User: The target is bis(5'-nucleosyl)-tetraphosphatase [asymmetrical] from Mycoplasmatota.

Target sequence: MFDEKSCGAVVYYRKHDDFRYVVIQQRHGRHFGFPKGHMEGHETEAMTAYREVKEETGLDVLVIPNVKAETTYSPRFGVKKQVVYFLAEAKSMTSEHHDDEILHVLWLDEEETLKKLTHQNDRDIFSLLVGHLKDERSL

Starting nanobody, numbered sequentially: QVQLQESGGGLVQAGGSLRLSCVASGRIDDSDIMVWFRQAPGKERKFVAAIIRGFFLYAESVKGRFTISRDNAKNTVHLQMNSLKPEDTAVYYCHSHRLFQPYDYWGKGTQVTVSS

A model of the two together, with the target as the first chain:
């Protein structure tokens, strides 16, 4: 039912009770956000998120099934787009080569992430998913 | 001061529907993450659904049956519960927080009982 669909992830690394989150800066426009992109071939949403994280950050991650946030919006007249974000856990903060379209890959704490993100939608997605991550760990 | 007030619980037969409401007041607004939790007797409290502005997240066990929504004009969050099952029996709690705030708010809960 959507004209366009993108899948991405909020990537975190956990050391004890200390969490760090990945934020990327796009080379074009210099916006700060999360890795995401369009689905290719016969990918599932989770497969797309995994691939886009790897391409855009060089990180290998475990996409956590069944924890995803969704939104729908119109990027231009007559077009309906869905964006799906997962939580994903990185095994280390060390990344390989990333896509040239990405200017920087940053590891930020929770507060720094909220302040750094360019768009309110990304801040809302972050808040929702990280709020859930913390709720599940405290329960 | 009551910051969150739930309503809409009750007794319903399996397959039925209920609509829960949570009215927020004070400093709680659309910037808060609003969450429904539930707690069955003798069990741990479990996540049901969450919303912030236009974004939402559901527990797998309720996806497709429950819908969370928010009425910003009335500062109210709803949980529409369809196709109810006996395992949905619990006290449902409304919860509000923001990241980095040292406080969060809980309602007193509303009982939902689903009979066979």
């Amino acid at each position: 039912m959507f004209d366009e669909k993108s899948c991405g992830a909020v990537v975190y690394y956990r050391k004890h009770d200390d969490f760090r989150y990945v934020v990327i800066q796009q080379r074009h426009g210099r916006h700060f956000g999360f890795p995401k992109g369009h689905m290719e071939g016969h990918e599932t949403e989770a497969m797309t998120a995994y691939r886009e994280v790897k391409e855009e950050t060089g990180l290998d991650v475990l996409v956590i099934p069944n924890v995803k946030a969704e939104t729908t919006y119109s990027p231009r007249f007559g077009v309906k787009k869905q964006v799906v974000y997962f939580l994903a856990e990185a095994k280390s903060m060390t990344s390989e080569h990333h896509d040239d379209e990405i200017l920087h890959v940053l590891w930020l704490d929770e507060e720094e992430t909220l302040k750094k993100l360019t768009h309110q939608n990304d801040r809302d997605i972050f808040s929702l998913l990280v709020g859930h991550l913390k709720d599940e760990r405290s329960l | 001061q009551v910051q969150l007030q739930e309503s809409g619980g009750g007794l319903v037969q399996a397959g039925g529907s209920l609509r829960l409401s949570c009215v927020a007041s004070g400093r709680i607004d659309d910037s808060d993450i609003m969450v429904w939790f539930r707690q069955a007797p003798g069990k741990e409290r479990k996540f049901v659904a969450a919303i912030i502005r236009g974004f939402f997240l559901y527990a797998e066990s309720v996806k497709g049956r429950f819908t969370i929504s928010r009425d910003n004009a009335k500062n109210t969050v709803h949980l529409q519960m369809n196709s109810l099952k006996p395992e949905d029996t619990a006290v449902y709690y409304c919860h509000s927080h923001r990241l980095f705030q040292p406080y969060d708010y809980w309602g007193k809960g509303t009982q939902v009982t689903v009979s066979s």

Reply: All structures and binding effects here are predicted, not measured.

User: Is A50F/F55L/F56E/F100K likely to strengthen binding? Binder Ala50 grazes target Leu128, Phe55 meets target Thr71, Asn121, Asp124 and Ile125, and Phe56 and Phe100 meet target Glu70 and Glu111, respectively.

Reply: No, it probably weakens it greatly. No reliable pose emerges. Removing three contacting rings may contribute, but no single replacement can be blamed.

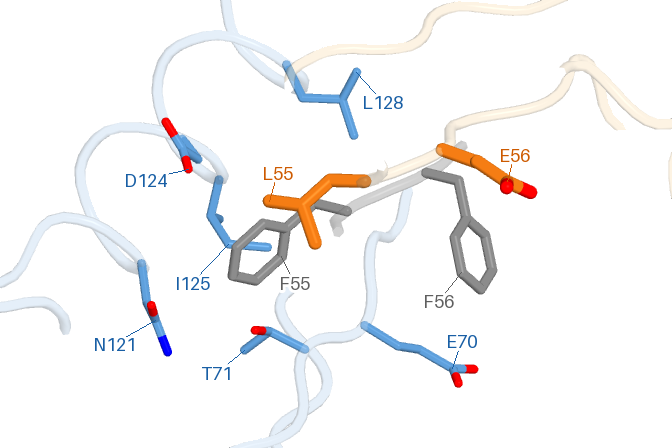
F55L and F56E near target Glu70, Thr71 and Ile125, with old side chains gray, new ones orange and target residues blue. Each close-up shows one of several predicted models, with close polar atoms joined by dashes; a bond that most other predictions lack is treated as absent in the text.

User: Is I52L predicted to be worse at binding than the working design, still the starting nanobody? Ile52, in CDR2, rests against target Asp124 and Leu128.

Reply: Yes, predicted worse. Leucine keeps both contacts, but binder Leu99 loses target Phe126. The different branching may shift how the nanobody sits on this helix.

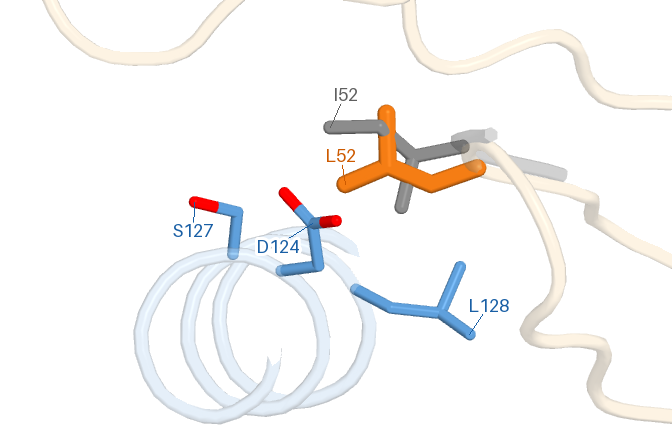
I52L beside target Asp124, Ser127 and Leu128.

User: Any expected binding benefit from F56T? This CDR2 ring lies against Glu70 on a target strand.

Reply: None, it's a predicted liability. Thr56 makes a backbone-to-backbone hydrogen bond with Glu70, but the ring's packing disappears, and binder Glu60 leaves target Asn66. Those losses may outweigh the bond.

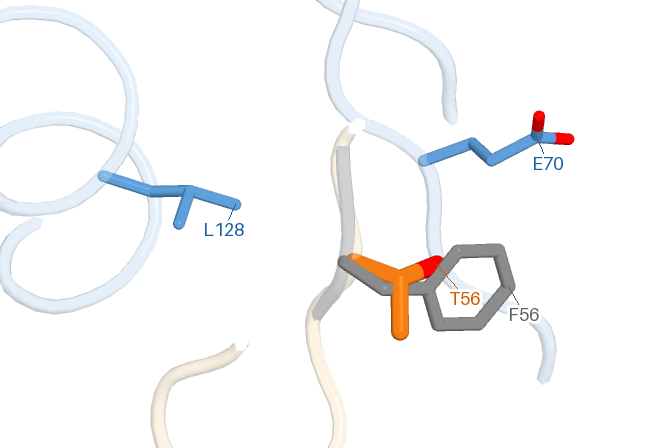
F56T with target Glu70 and Leu128.

User: Is F100L likely to strengthen binding? Phe100, in CDR3, touches target Glu111.

Reply: Yes, likely. Leu100 contacts target Glu110, Glu111 and Leu114, and its backbone hydrogen-bonds to Glu110. A smaller hydrophobic side chain seems to settle better against this helix. The working design now carries F100L.

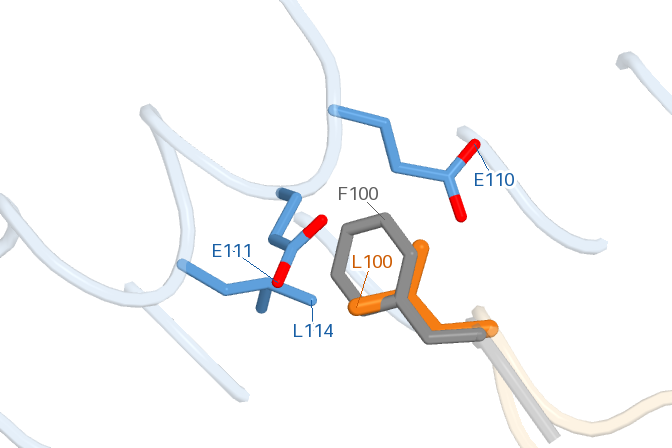
F100L with target Glu110, Glu111 and Leu114.

User: Is I33S/F56N/H95N/L100D predicted to bind worse than that design? Ile33 touches target Ser127, Phe56 contacts and now backbone-bonds to target Glu70, His95 grazes target Asp135, and Leu100 sits as just described.

Reply: Yes, predicted worse. The pose changes: Ser33 meets target Pro65, Asn95 hydrogen-bonds to target Asn66, Asn56 has no stable partner, and Asp100 brushes target Thr44 and Met47. The target's Glu110 and Glu111 might repel aspartate, though that effect isn't isolated.

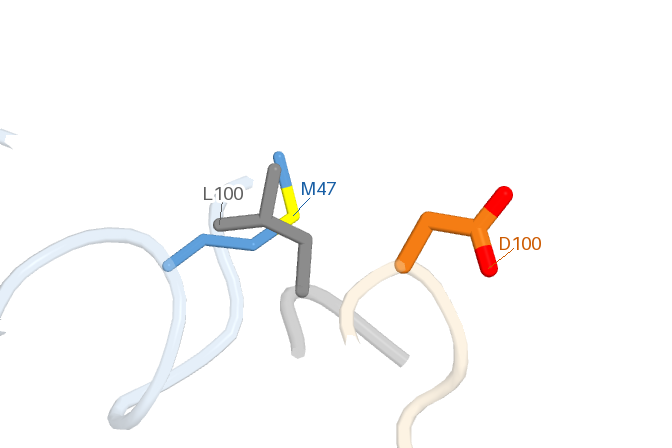
L100D near target Met47, with the old binder laid onto the new pose.

User: Any expected binding benefit from I33V/G54P/F56E/L100G? Binder positions 33, 56 and 100 start with the same contacts, and Gly54's backbone hydrogen-bonds to target Thr71.

Reply: None, it's a large predicted liability, with no convincing pose. Proline could distort the CDR2 backbone, glutamate could repel target Glu70, and glycine gives up leucine's packing.

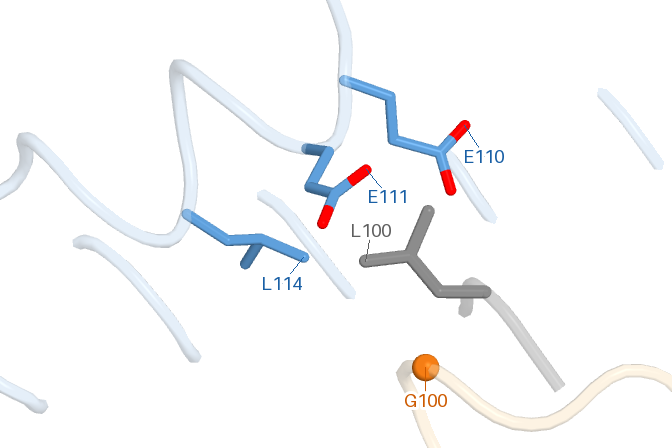
L100G overlaid on the earlier pose, by target Glu110, Glu111 and Leu114.

User: Is I52S/F55V/Y58E/L100P likely to strengthen binding? Ile52 and Phe55 share target Asp124, Tyr58 grazes target Asn66, and Leu100 spans target Glu110, Glu111 and Leu114.

Reply: No, it probably weakens it greatly. Ser52 keeps only target Leu128, Val55 trades target Asn121 for Leu128, Glu58 brushes target Lys68, and Pro100 keeps only target Glu111. Binder Gly54 loses its hydrogen bond, and Leu99 loses target Leu114 and Phe126, so both loops appear to loosen.

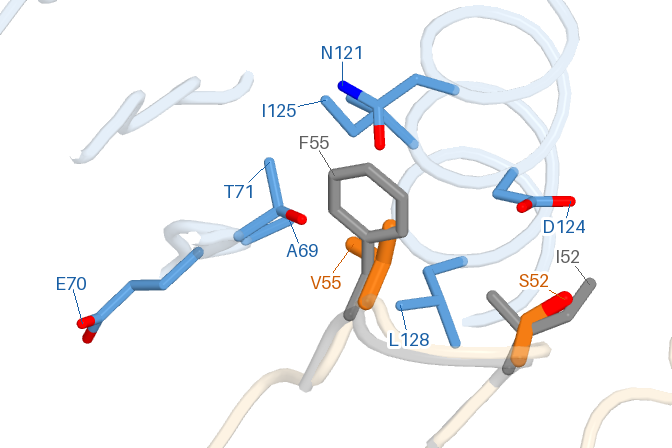
F55V and I52S near target Thr71, Asp124, Ile125 and Leu128.

User: Is D32N/F56T/L57M/H97Y expected to be worse at binding than the working design? Asp32 has no stable contact, Phe56 meets target Glu70, Leu57 touches target Val67, Lys68, Leu128 and His132, and His97 grazes target Gly131 and Asp135.

Reply: No, it's predicted better, and becomes the working design. Met57 reaches target Ala69, Leu128, Leu129 and His132, Tyr97 rests on target Gly131, and binder Ile33 gains target Leu128. Thr56 keeps the backbone bond, while Asn32 stays free. Flexible methionine may fit well between strand and helix, but this round cannot assign credit, and F56T alone was a predicted liability earlier.

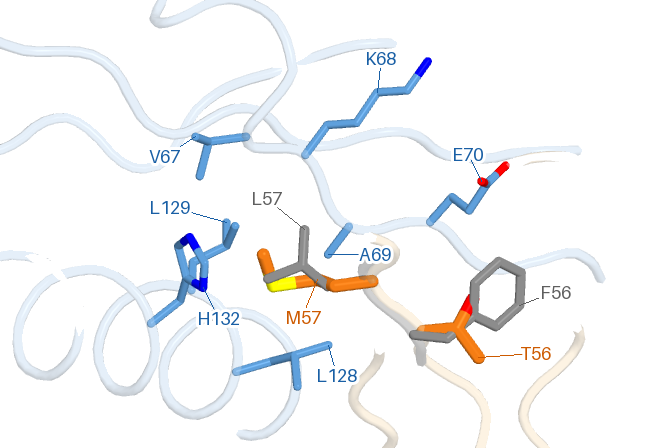
L57M and F56T with target Ala69, Glu70, Leu128, Leu129 and His132.

User: Any expected binding benefit from I33Y/A50E/I52V/Y97L? Ile33 and Ile52 press on target Leu128, Ala50 grazes it, and Tyr97 covers target Gly131.

Reply: None, a severe loss is predicted, and no dependable pose remains. Added bulk and charge around the target's hydrophobic Leu128 are plausible causes.

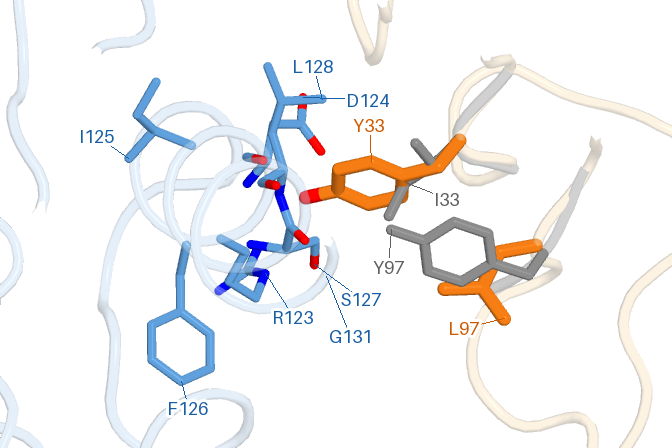
I33Y and Y97L overlaid on the earlier pose, near target Ser127, Leu128 and Gly131.

User: Is R53Y/T56S/Y97K/L99D likely to strengthen binding? Arg53 salt-bridges target Asp124, Thr56 bonds to target Glu70, Tyr97 meets target Gly131, and Leu99 nestles among target Glu110, Leu114, Phe126, Ser127 and Val130.

Reply: No, it probably weakens it sharply. The nanobody cannot be placed confidently. Burying aspartate in Leu99's largely hydrophobic site could be costly, although the other replacements may matter too.

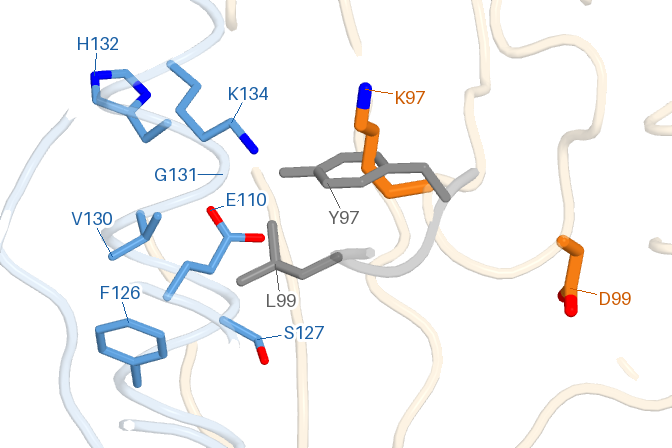
L99D and Y97K overlaid on the earlier pose, near target Phe126, Val130 and Gly131.

User: Is R53G predicted to bind worse than the working design? Besides its salt bridge, Arg53 lies against target Gln120.

Reply: No, they're predicted comparable. Gly53 only brushes target Asp124, while binder Phe55 gains target Glu70 and Tyr85. Either the bridge contributes little or the new packing compensates. Arg53 stays.

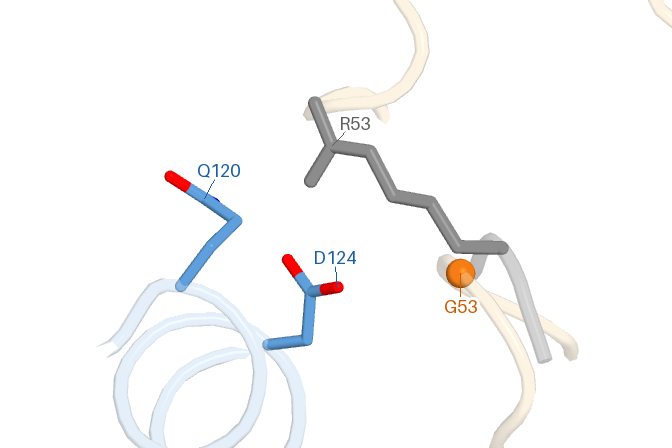
R53G with target Gln120 and Asp124.

User: Any expected binding benefit from Y97H, reverting the CDR3 residue on target Gly131?

Reply: No predicted benefit, no harm. Histidine also covers Gly131, though binder Ile33 loses target Leu128. Either ring seems adequate, so tyrosine probably doesn't explain the earlier gain. Tyr97 stays.

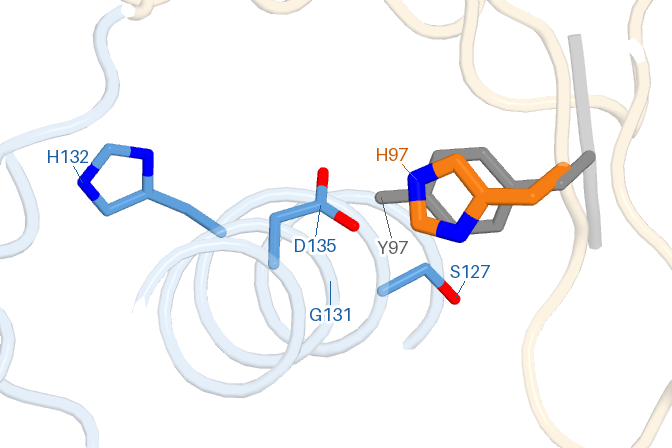
Y97H near target Gly131, His132 and Asp135.

User: Is I28L/D30P/I52L/L99G likely to strengthen binding? CDR1's Ile28 and Asp30 have no lasting contacts, Ile52 meets target Asp124 and Leu128, and Leu99 fills the site by target Phe126.

Reply: No, it probably weakens it. Leu28, Pro30 and Gly99 lack stable contacts, and Leu52 keeps only Asp124. Binder Tyr97 trades target Gly131 for a hydrogen bond to Asp135, and Leu100 trades target Glu111 for Ser127. Vacating Leu99's site may hurt, but I52L was already unfavorable alone.

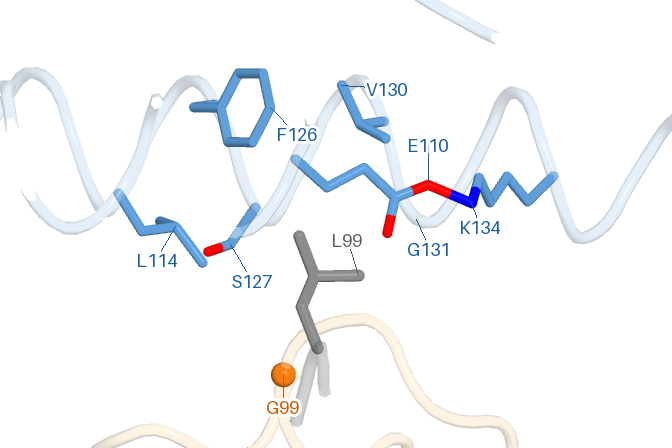
L99G with target Leu114, Phe126 and Val130.

User: Is I33V/A50L/R53G/L100N expected to be worse at binding than the working design? Ile33 and Ala50 border target Leu128, Arg53 pairs with target Asp124, and Leu100 meets target Glu110, Glu111 and Leu114.

Reply: Yes, predicted far worse, without a trustworthy pose. Since R53G alone is tolerated, crowding at binder position 50 or lost hydrophobic packing at 33 and 100 seems likelier.

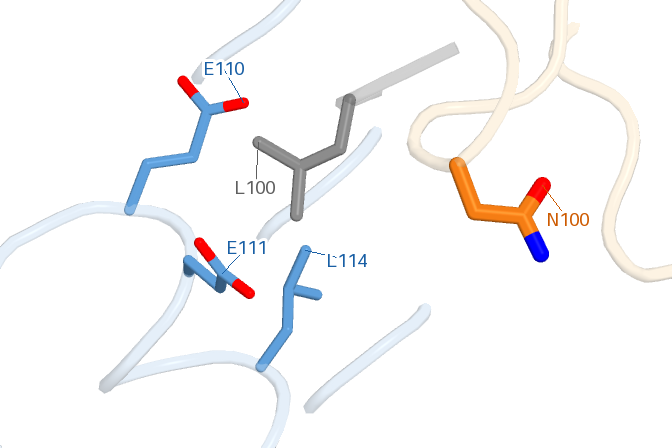
L100N overlaid on the earlier pose, by target Glu110, Glu111 and Leu114.

User: Any expected binding benefit from M57W? Met57 lies among target Ala69, Leu128, Leu129 and His132.

Reply: None, it's a major predicted liability. This replacement alone leaves no reliable pose, suggesting that the rigid indole is too large for the groove between strand and helix.

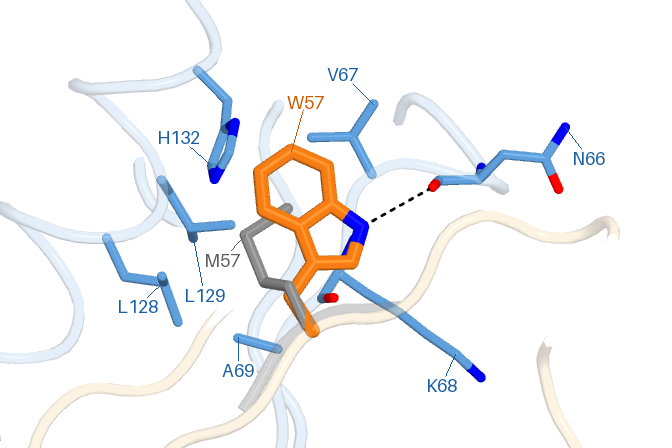
M57W with target Ala69, Leu128, Leu129 and His132.

User: Is F55L alone likely to strengthen binding? Phe55 touches target Thr71, Asn121, Asp124 and Ile125.

Reply: No, probably neutral. Leucine loses target Asn121 but adds Ala69, Glu70 and Leu128. Binder Thr56 gains a hydrogen bond to Glu70's backbone, and Met57 trades target Ala69 for Val67. Aromaticity seems optional here. Phe55 stays.

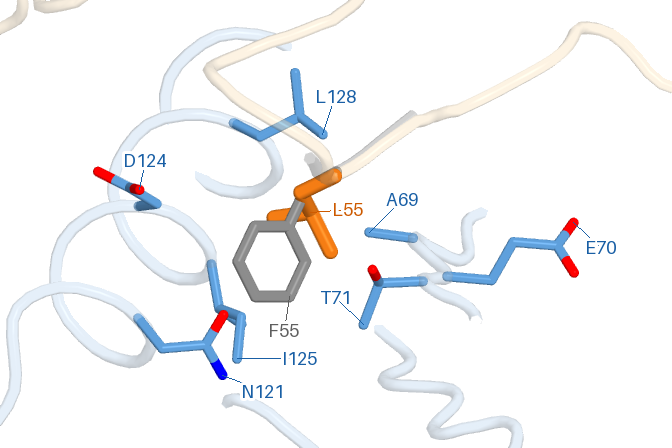
F55L near target Ala69, Thr71, Ile125 and Leu128.

User: Is I33E/A50V/F55W/L99I predicted to bind worse than the working design? Ile33 and Ala50 border target Leu128, Phe55 meets target Ile125, and Leu99 meets target Phe126.

Reply: Yes, predicted much worse, with no credible pose. Charge at binder position 33, bulk at 50 and 55, or altered branching at 99 could each spoil the fit.

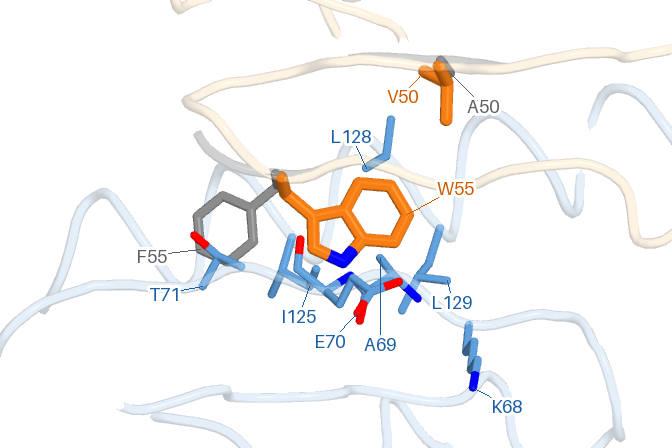
F55W and A50V overlaid on the earlier pose, near target Thr71, Ile125 and Leu128.

User: Any expected binding benefit from I51T? Ile51, in CDR2, only skims target Leu128.

Reply: No benefit or harm is predicted. Threonine skims it too, so this position probably contributes little to the interface. Ile51 stays.

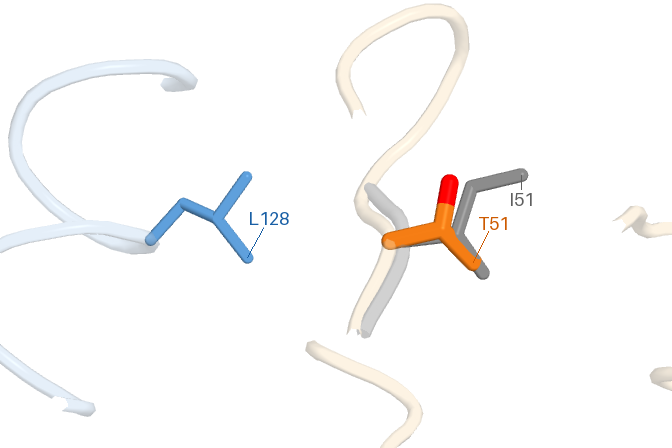
I51T beside target Leu128.

User: Which design is best overall?

Reply: The one carrying D32N/F56T/L57M/H97Y/F100L. It is predicted to bind far better than the start, with a confidently modelled interface.

Its sequence: QVQLQESGGGLVQAGGSLRLSCVASGRIDDSNIMVWFRQAPGKERKFVAAIIRGFTMYAESVKGRFTISRDNAKNTVHLQMNSLKPEDTAVYYCHSYRLLQPYDYWGKGTQVTVSS

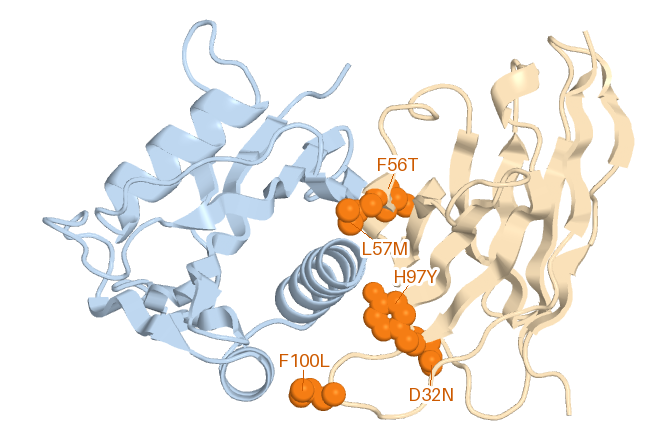
The final complex, target pale blue and binder pale orange, with side chains that differ from the start as orange spheres.

User: What does this target want from a binder?

Reply: The predictions favor well-sized hydrophobic side chains along the target helix from Asp124 to His132. Binder Ile33 and Ile52 cover target Leu128, with isoleucine preferred over leucine at 52. Phenylalanine or leucine at 55 and methionine at 57 bridge to the neighboring strand, where the backbones of binder 54 and 56 bond to target Thr71 and Glu70. In CDR3, leucines at 99 and 100 cover the patch around target Leu114, and tyrosine or histidine suits 97. Binder Arg53's salt bridge appears dispensable.

The predictions disfavor tryptophan at 57 and F56T on its own. They also argue against enlarging binder Ala50 or putting polar residues, charges or glycine at 99 and 100, though that evidence comes only from combined replacements.